# Side-chain substitutions in a minibinder against FlgC

The target is flagellar basal-body rod protein FlgC.

Target sequence: MPQQIKPVGGVTQAVAASALRAQQARMRIIAENLANADSTSKTPGGDPYRRQAPVFEPTKVEGAKGVRMSKVEPDQTDFRQEYSPGHPSADDKGYVKLPNVNSLVEAMDMREAQRAYEANLNVIETARAMEMRTLDLLRK

Starting binder sequence: SEEERRAEIQKKFDEAAAEFKAAYDKNMAQIKALKAESPENAVYYDILEDLIKLAYKFQIQLLAKALGVKLN

The predicted pose of the binder on its target:
Amino acid sequence: MPQQIKPVGGVTQAVAASALRAQQARMRIIAENLANADSTSKTPGGDPYRRQAPVFEPTKVEGAKGVRMSKVEPDQTDFRQEYSPGHPSADDKGYVKLPNVNSLVEAMDMREAQRAYEANLNVIETARAMEMRTLDLLRK
Amino acid sequence: SEEERRAEIQKKFDEAAAEFKAAYDKNMAQIKALKAESPENAVYYDILEDLIKLAYKFQIQLLAKALGVKLN
Repeated sequence: MPQQIKPVGGVTQAVAASALRAQQARMRIIAENLANADSTSKTPGGDPYRRQAPVFEPTKVEGAKGVRMSKVEPDQTDFRQEYSPGHPSADDKGYVKLPNVNSLVEAMDMREAQRAYEANLNVIETARAMEMRTLDLLRK
Repeated sequence: SEEERRAEIQKKFDEAAAEFKAAYDKNMAQIKALKAESPENAVYYDILEDLIKLAYKFQIQLLAKALGVKLN
């Protein structure tokens, strides 16, 4: 009895969907970083918002290697500091801890994530176009 | 004639296969460029590269089967 062979088109779609979901999750994290780029502590000298970074891992999707965002890790780089003694978050020396978020870098990362998402869509559409080309040759 | 039909089929296969190869090269170049710009996301792009290879191999095999052409 021959082994059942999964249609490659179905596996291709499932793997591609896992990658789309991973990039959507990444975009959500970038948006959170951007929204909190200036979120300082409510207590004097306290820690502000800390940048979050996604971690991608391979994962099995319908017997093939897909991808998922396995966890979100805080970025351990130092907070920025600004002298602002009147600020509610200022410490006893007048310094305010600011998030370790660089808005320009996050915006560039967002554009990269969008390009990765679009590249994934292009892979799907190319595979679909190849299949339709083959079917067209069968009809004529 | 039978010889003319086989030559026409082979031409159709070669033309479509060239189209598939060009599309494969374009997808792969795009992914490799993105990976070079963002090495921390290499796992993601490695999956897309494997996906491109899998899809291309399957579509070439499907094309050959559909036209009755033997792959080398």

All structures and outcomes here are computed predictions, with no experimental check behind them.

## The first helix and the middle of the interface

The first variant puts isoleucine in place of the binder's Phe20 and tyrosine in place of its Asn27. Phe20 rests on target Met130 and Arg133, while Asn27 touches target Val123 and hydrogen-bonds to Thr126. The pair ranks far worse than the start, which remains the current lead. The binder can no longer be placed reliably, so neither substitution can be singled out.

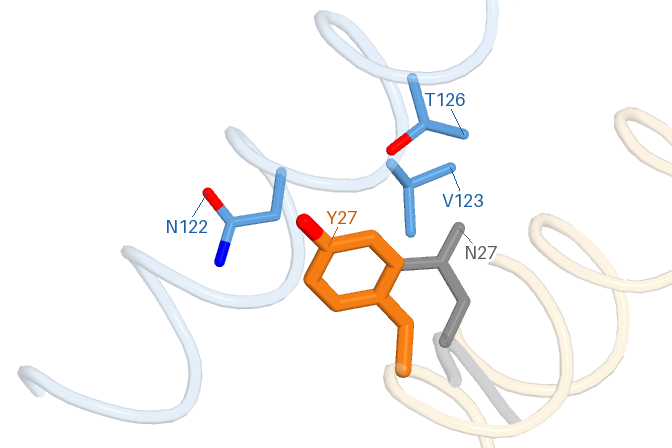
Tyrosine (orange) in place of binder Asn27 (gray), with target Asn122, Val123 and Thr126 in blue. Throughout, dashed lines are the polar contacts of just the one model drawn; the text goes by what most predictions agree on, which may be fewer bonds.

Next comes tyrosine in place of binder Gln30, which lies against target Ala119 and hydrogen-bonds to Asn122. The ranking hardly moves. Tyrosine keeps the Ala119 contact but loses the hydrogen bond, a loss perhaps offset by a new one from binder Asn41 to target Glu112.

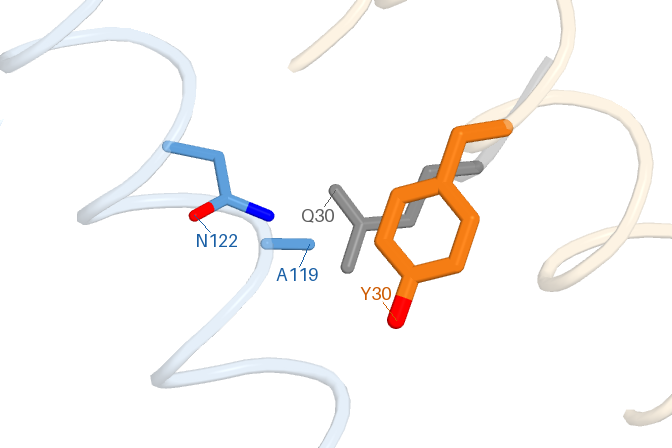
Tyrosine in place of binder Gln30, beside target Ala119 and Asn122.

Valine in place of binder Lys12, which leans on target Leu137, ranks level with the current lead. Valine reaches the same leucine, suggesting that the lysine's charge matters little.

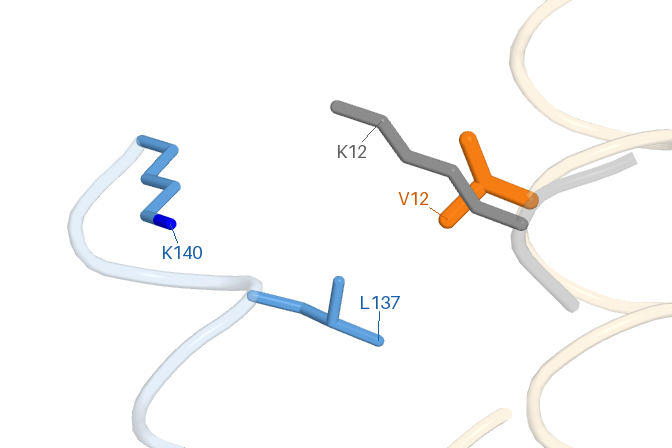
Valine in place of binder Lys12, near target Leu137 and Lys140.

On the binder's second helix, arginine goes in place of Leu48, which sits against target Asn120. This variant is far inferior by the score. No dependable complex is predicted, plausibly because a long, charged side chain is hard to bury here.

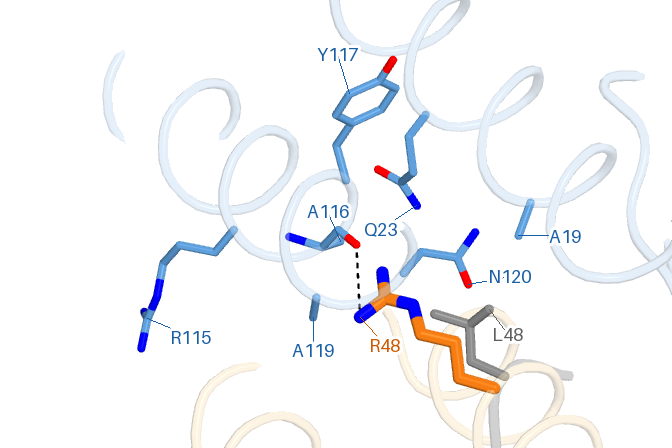
Arginine in place of binder Leu48, among target Ala19, Ala116, Ala119 and Asn120.

With glutamine in place of binder Lys12, the neighbor of target Leu137, the ranking is essentially unchanged. Glutamine only grazes that leucine, so the contact itself seems dispensable.

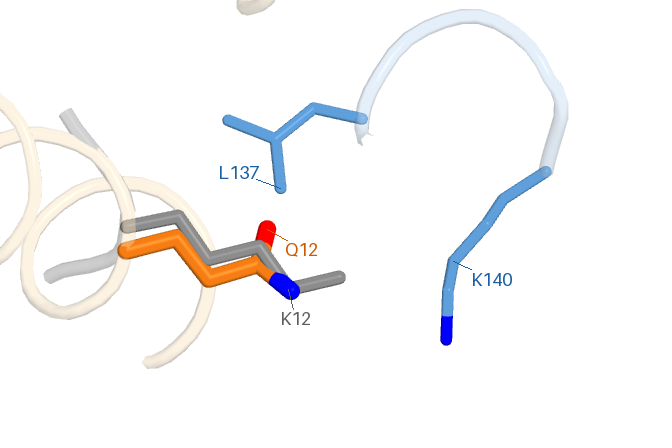
Glutamine in place of binder Lys12, near target Leu137 and Lys140.

## The loop and the second helix

Glutamine goes in place of Asn41, a binder loop residue that just brushes target Arg26, Phe56 and Glu112. The variant ranks better and becomes the current lead, so Gln41 carries forward. It settles against Arg26 and Phe56, probably because the extra methylene lets the amide span the gap. Binder Leu48 also gains contact with target Ala119.

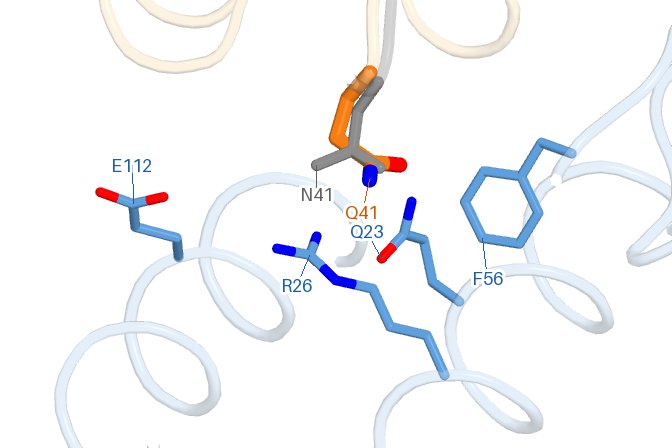
Glutamine in place of binder Asn41, with target Gln23, Arg26, Phe56 and Glu112.

Tyrosine in place of binder Leu62, which touches target Thr134, makes no real difference to the ranking. The ring extends to target Leu138 as well, but binder Gln59 loses its hydrogen bond to the backbone of target Glu131, so the effects may cancel.

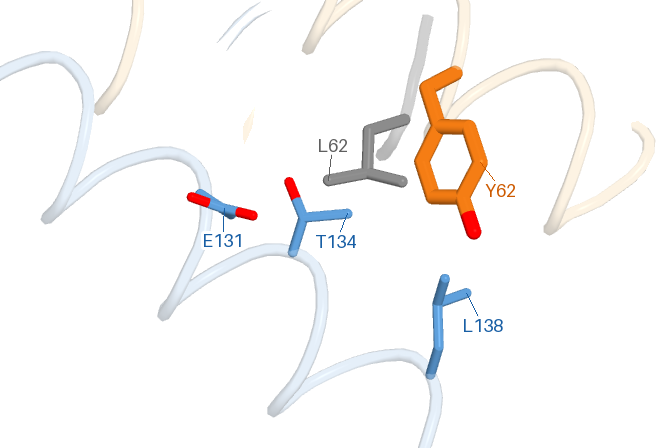
Tyrosine in place of binder Leu62, near target Glu131, Thr134 and Leu138.

Another variant has histidine in place of binder Ile47, which lies on the target strand at Lys65 and Gly66. It ranks worse. Histidine meets target Val15, Gly66 and Val67, and its polar ring likely suits that nonpolar patch poorly, even though binder Gln41 gains a hydrogen bond to target Arg26.

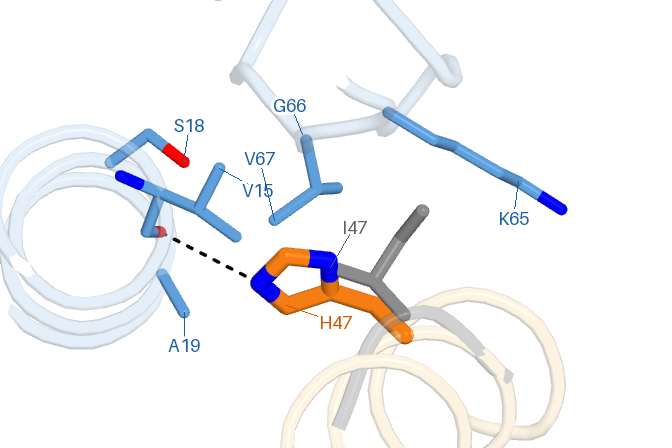
Histidine in place of binder Ile47, with target Val15, Lys65, Gly66 and Val67.

Tyrosine in place of binder Leu48 comes with arginine in place of binder Lys65. The leucine contacts target Ala119 and Asn120, while the lysine has no lasting partner on FlgC. The result is inferior by the score. Tyr48 touches target Ala19 and Asn120, and Arg65 finds no steady contact. Binder Tyr44 loses its hold on target Ala116, and binder Gln30 its hydrogen bond to target Asn122. Crowding by the new ring is a plausible cause, though the pairing leaves that unproven.

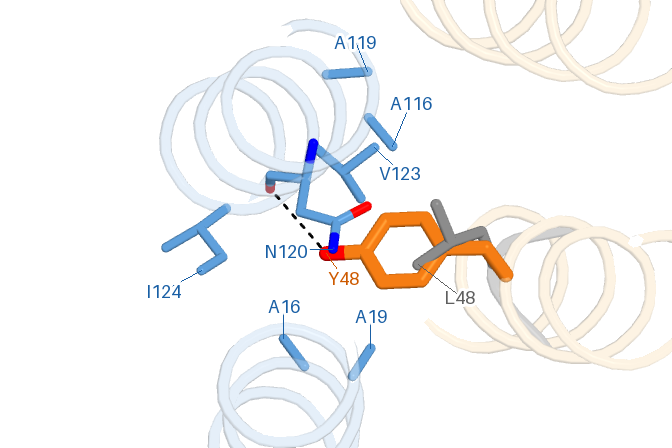
Tyrosine in place of binder Leu48, among target Ala19, Ala116, Ala119 and Asn120.

Isoleucine in place of binder Ala66, which meets target Leu138, ranks about even with the current lead. The larger side chain has the same partner, so extra bulk apparently adds little.

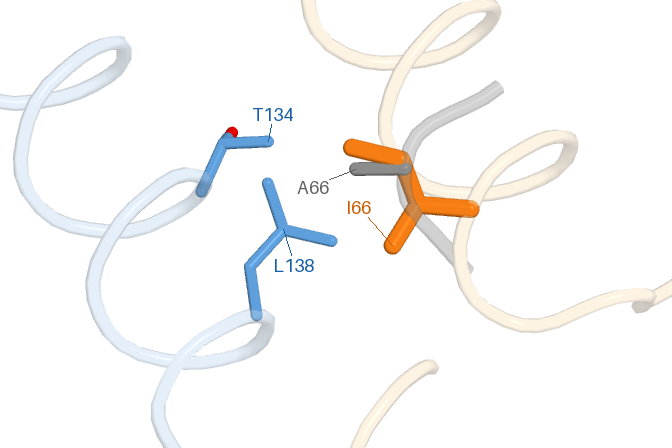
Isoleucine in place of binder Ala66, beside target Thr134 and Leu138.

Alanine goes in place of the binder's Lys65, which makes no consistent target contact. The ranking holds steady. Alanine makes none either, as fits a position outside the interface.

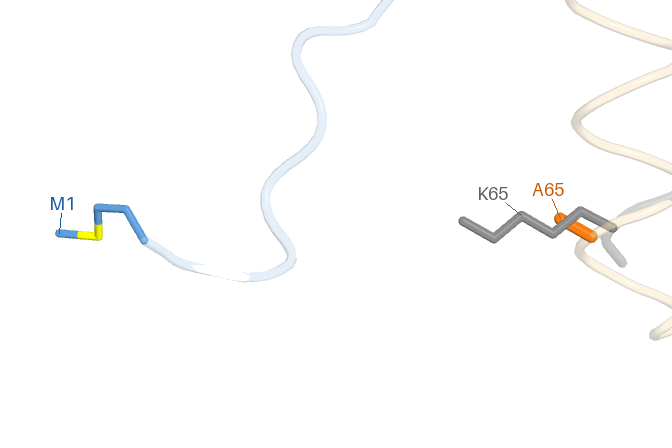
Alanine in place of binder Lys65, with target Met1.

With asparagine in place of binder Leu48, which rests on target Ala119 and Asn120, the design ranks far worse. Only the Asn120 contact survives. Asparagine is close to leucine in shape but polar, which points to a need for hydrophobic packing here.

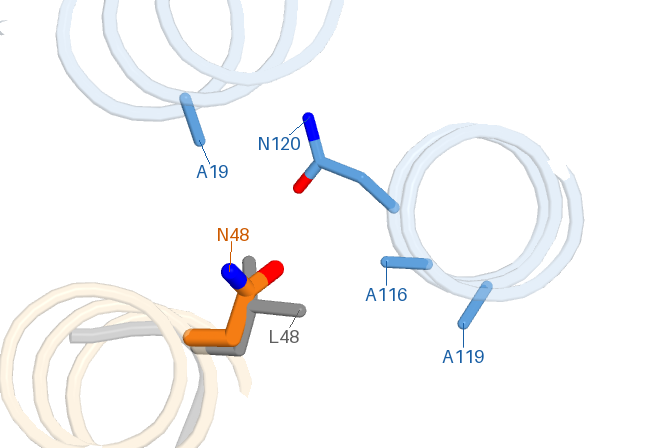
Asparagine in place of binder Leu48, among target Ala19, Ala116, Ala119 and Asn120.

## Along the target's helices and neighboring strands

One variant combines tyrosine in place of binder Phe58 with histidine in place of binder Leu63, residues that touch target Val8 and Thr134 respectively. It is neither superior nor inferior by the score. Tyr58 stays on Val8, while His63 hydrogen-bonds to Thr134 and reaches target Arg133 and Leu137. Losses may balance this: binder Gln59 gives up its backbone bond to target Glu131, and binder Ala66 leaves target Leu138.

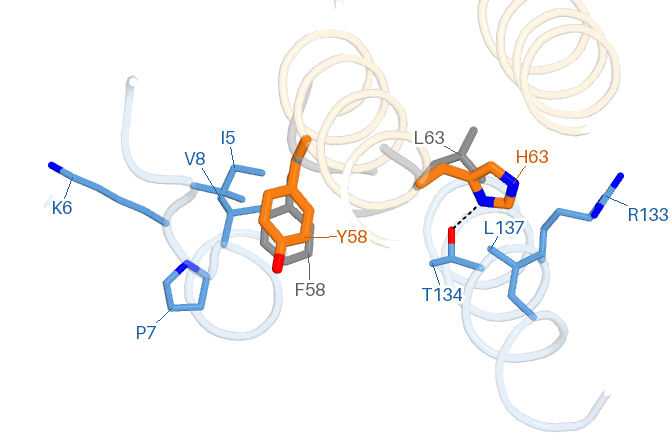
Histidine in place of binder Leu63 and tyrosine in place of Phe58, with target Val8, Arg133, Thr134 and Leu137.

Glutamine in place of binder Ala23 is paired with threonine in place of binder Leu62. The alanine skims target Thr126 and Met130, and the leucine lies on target Thr134. The pair ranks much like the current lead. Gln23 makes fuller contact with Thr126 while Thr62 scarcely reaches Thr134, possibly an even trade.

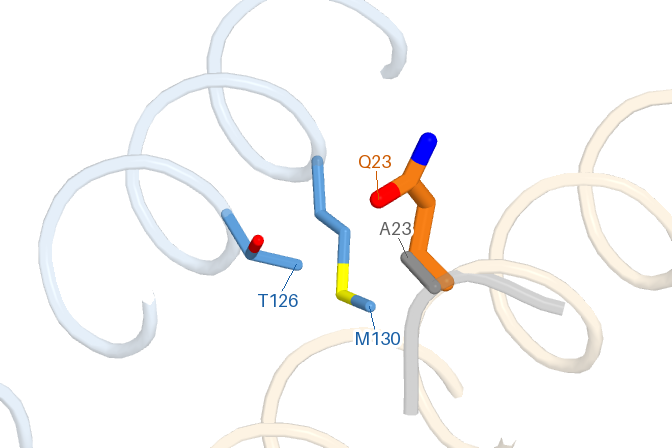
Glutamine in place of binder Ala23, beside target Thr126 and Met130.

Next are tyrosine in place of binder Val43, which contacts target Glu57 and Pro58, and methionine in place of binder Leu51, nestled among target Thr12, Val15, Ala16 and Val123. The ranking stays about where it was. Tyr43 trades Glu57 for target Lys65 through Val67 and hydrogen-bonds to the Gly66 backbone, while Met51 loses Thr12. Their separate effects cannot be told apart.

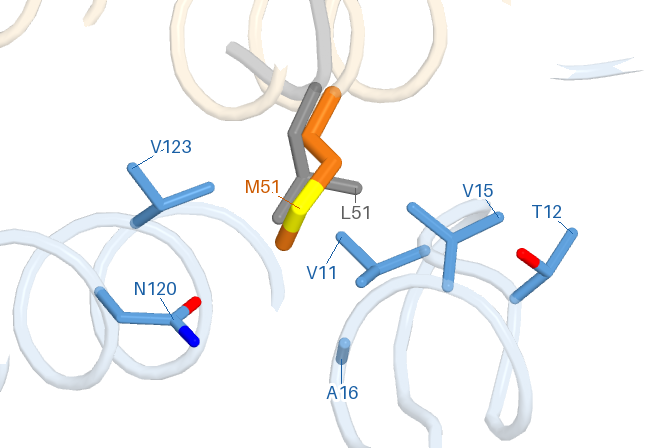
Methionine in place of binder Leu51, among target Thr12, Val15, Ala16 and Val123.

Valine goes in place of binder Ile47, which sits over target Lys65 and Gly66. This variant is superior by the score, and Val47 joins Gln41 in the current lead. Valine keeps the same partners, and binder Asp50 gains a salt bridge to target Lys65. A smaller side chain that is still nonpolar may give that charged pair room to meet.

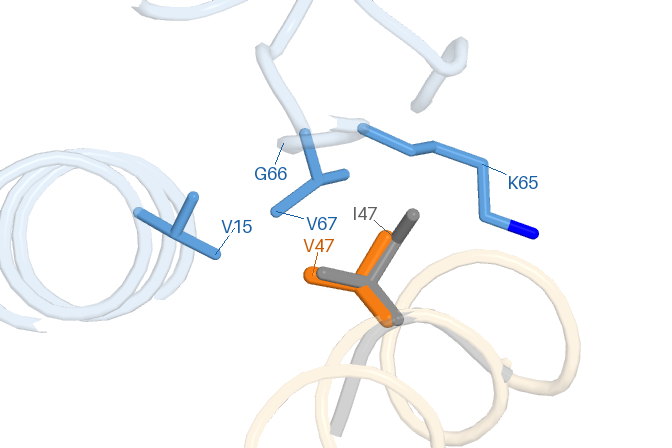
Valine in place of binder Ile47, with target Val15, Lys65, Gly66 and Val67.

Valine in place of binder Ala55 comes with glycine in place of binder Gln59. The alanine hardly reaches target Ala127, whereas the glutamine lies against target Met130 and Glu131 and hydrogen-bonds to the latter's backbone. The combination ranks better, and both substitutions enter the current lead. Val55 fits against target Thr12, Ala127 and Met130, while Gly59 only brushes Met130. Nearby, binder Ile52 and Leu54 pick up target Thr126 and Thr12 respectively, though binder Leu63 leaves target Thr134. Closer nonpolar packing may outweigh the lost contacts, but neither substitution is tested alone.

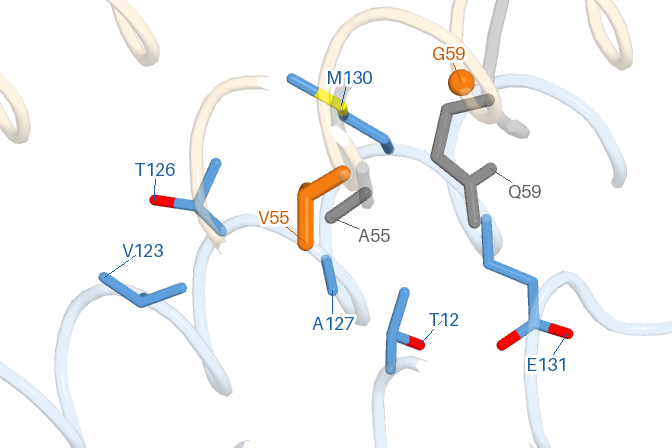
Valine in place of binder Ala55 and glycine in place of Gln59, with target Thr12, Ala127, Met130 and Glu131.

On this background, tyrosine goes in place of binder Leu62, which now only grazes target Val8 and Thr134. There is no appreciable change in rank. Binder Tyr62 and Leu63 both settle on Thr134, so added contact there seems to count for little.

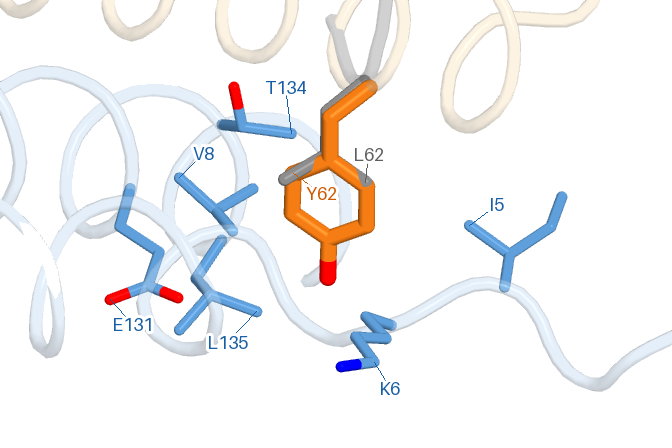
Tyrosine in place of binder Leu62, with target Val8, Glu131, Thr134 and Leu135.

## The interface as a whole

The best design carries Gln41, Val47, Val55 and Gly59. It ranks far better than the start, and its interface is predicted with confidence.

Final binder sequence: SEEERRAEIQKKFDEAAAEFKAAYDKNMAQIKALKAESPEQAVYYDVLEDLIKLVYKFGIQLLAKALGVKLN

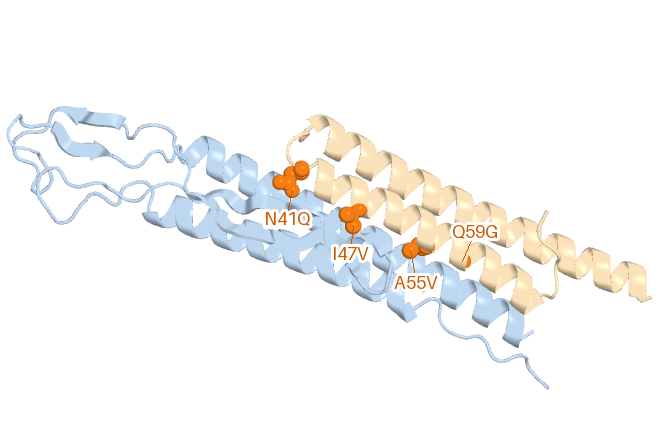
The final complex, with FlgC in pale blue, the binder in pale orange and side chains that differ from the start as orange spheres.

The predictions favor a hydrophobic stripe on the binder's second helix, where Tyr44, Leu48, Leu51, Ile52 and Val55 cover the target's helices. Position 48 does best with leucine, and position 47 with a small nonpolar residue against the target strand. Valine at 55 is favored together with glycine at 59, and the loop prefers glutamine at 41, long enough to reach target Arg26 and Phe56.

On the first helix, the modelled interface keeps binder Phe20 on target Met130 and Arg133, and binder Asn27 hydrogen-bonded to target Thr126. Salt bridges flank them, from binder Glu19 to target Arg133 and from binder Glu37 to target Arg115, though no variant tests these.

Binder positions 12, 30, 62, 65 and 66 each accept a substitution without predicted benefit, and extra contacts alone do not ensure a better rank. The predictions argue against charged or polar residues at 48, and probably bulky rings there too, against histidine at 47, and against isoleucine at 20 combined with tyrosine at 27.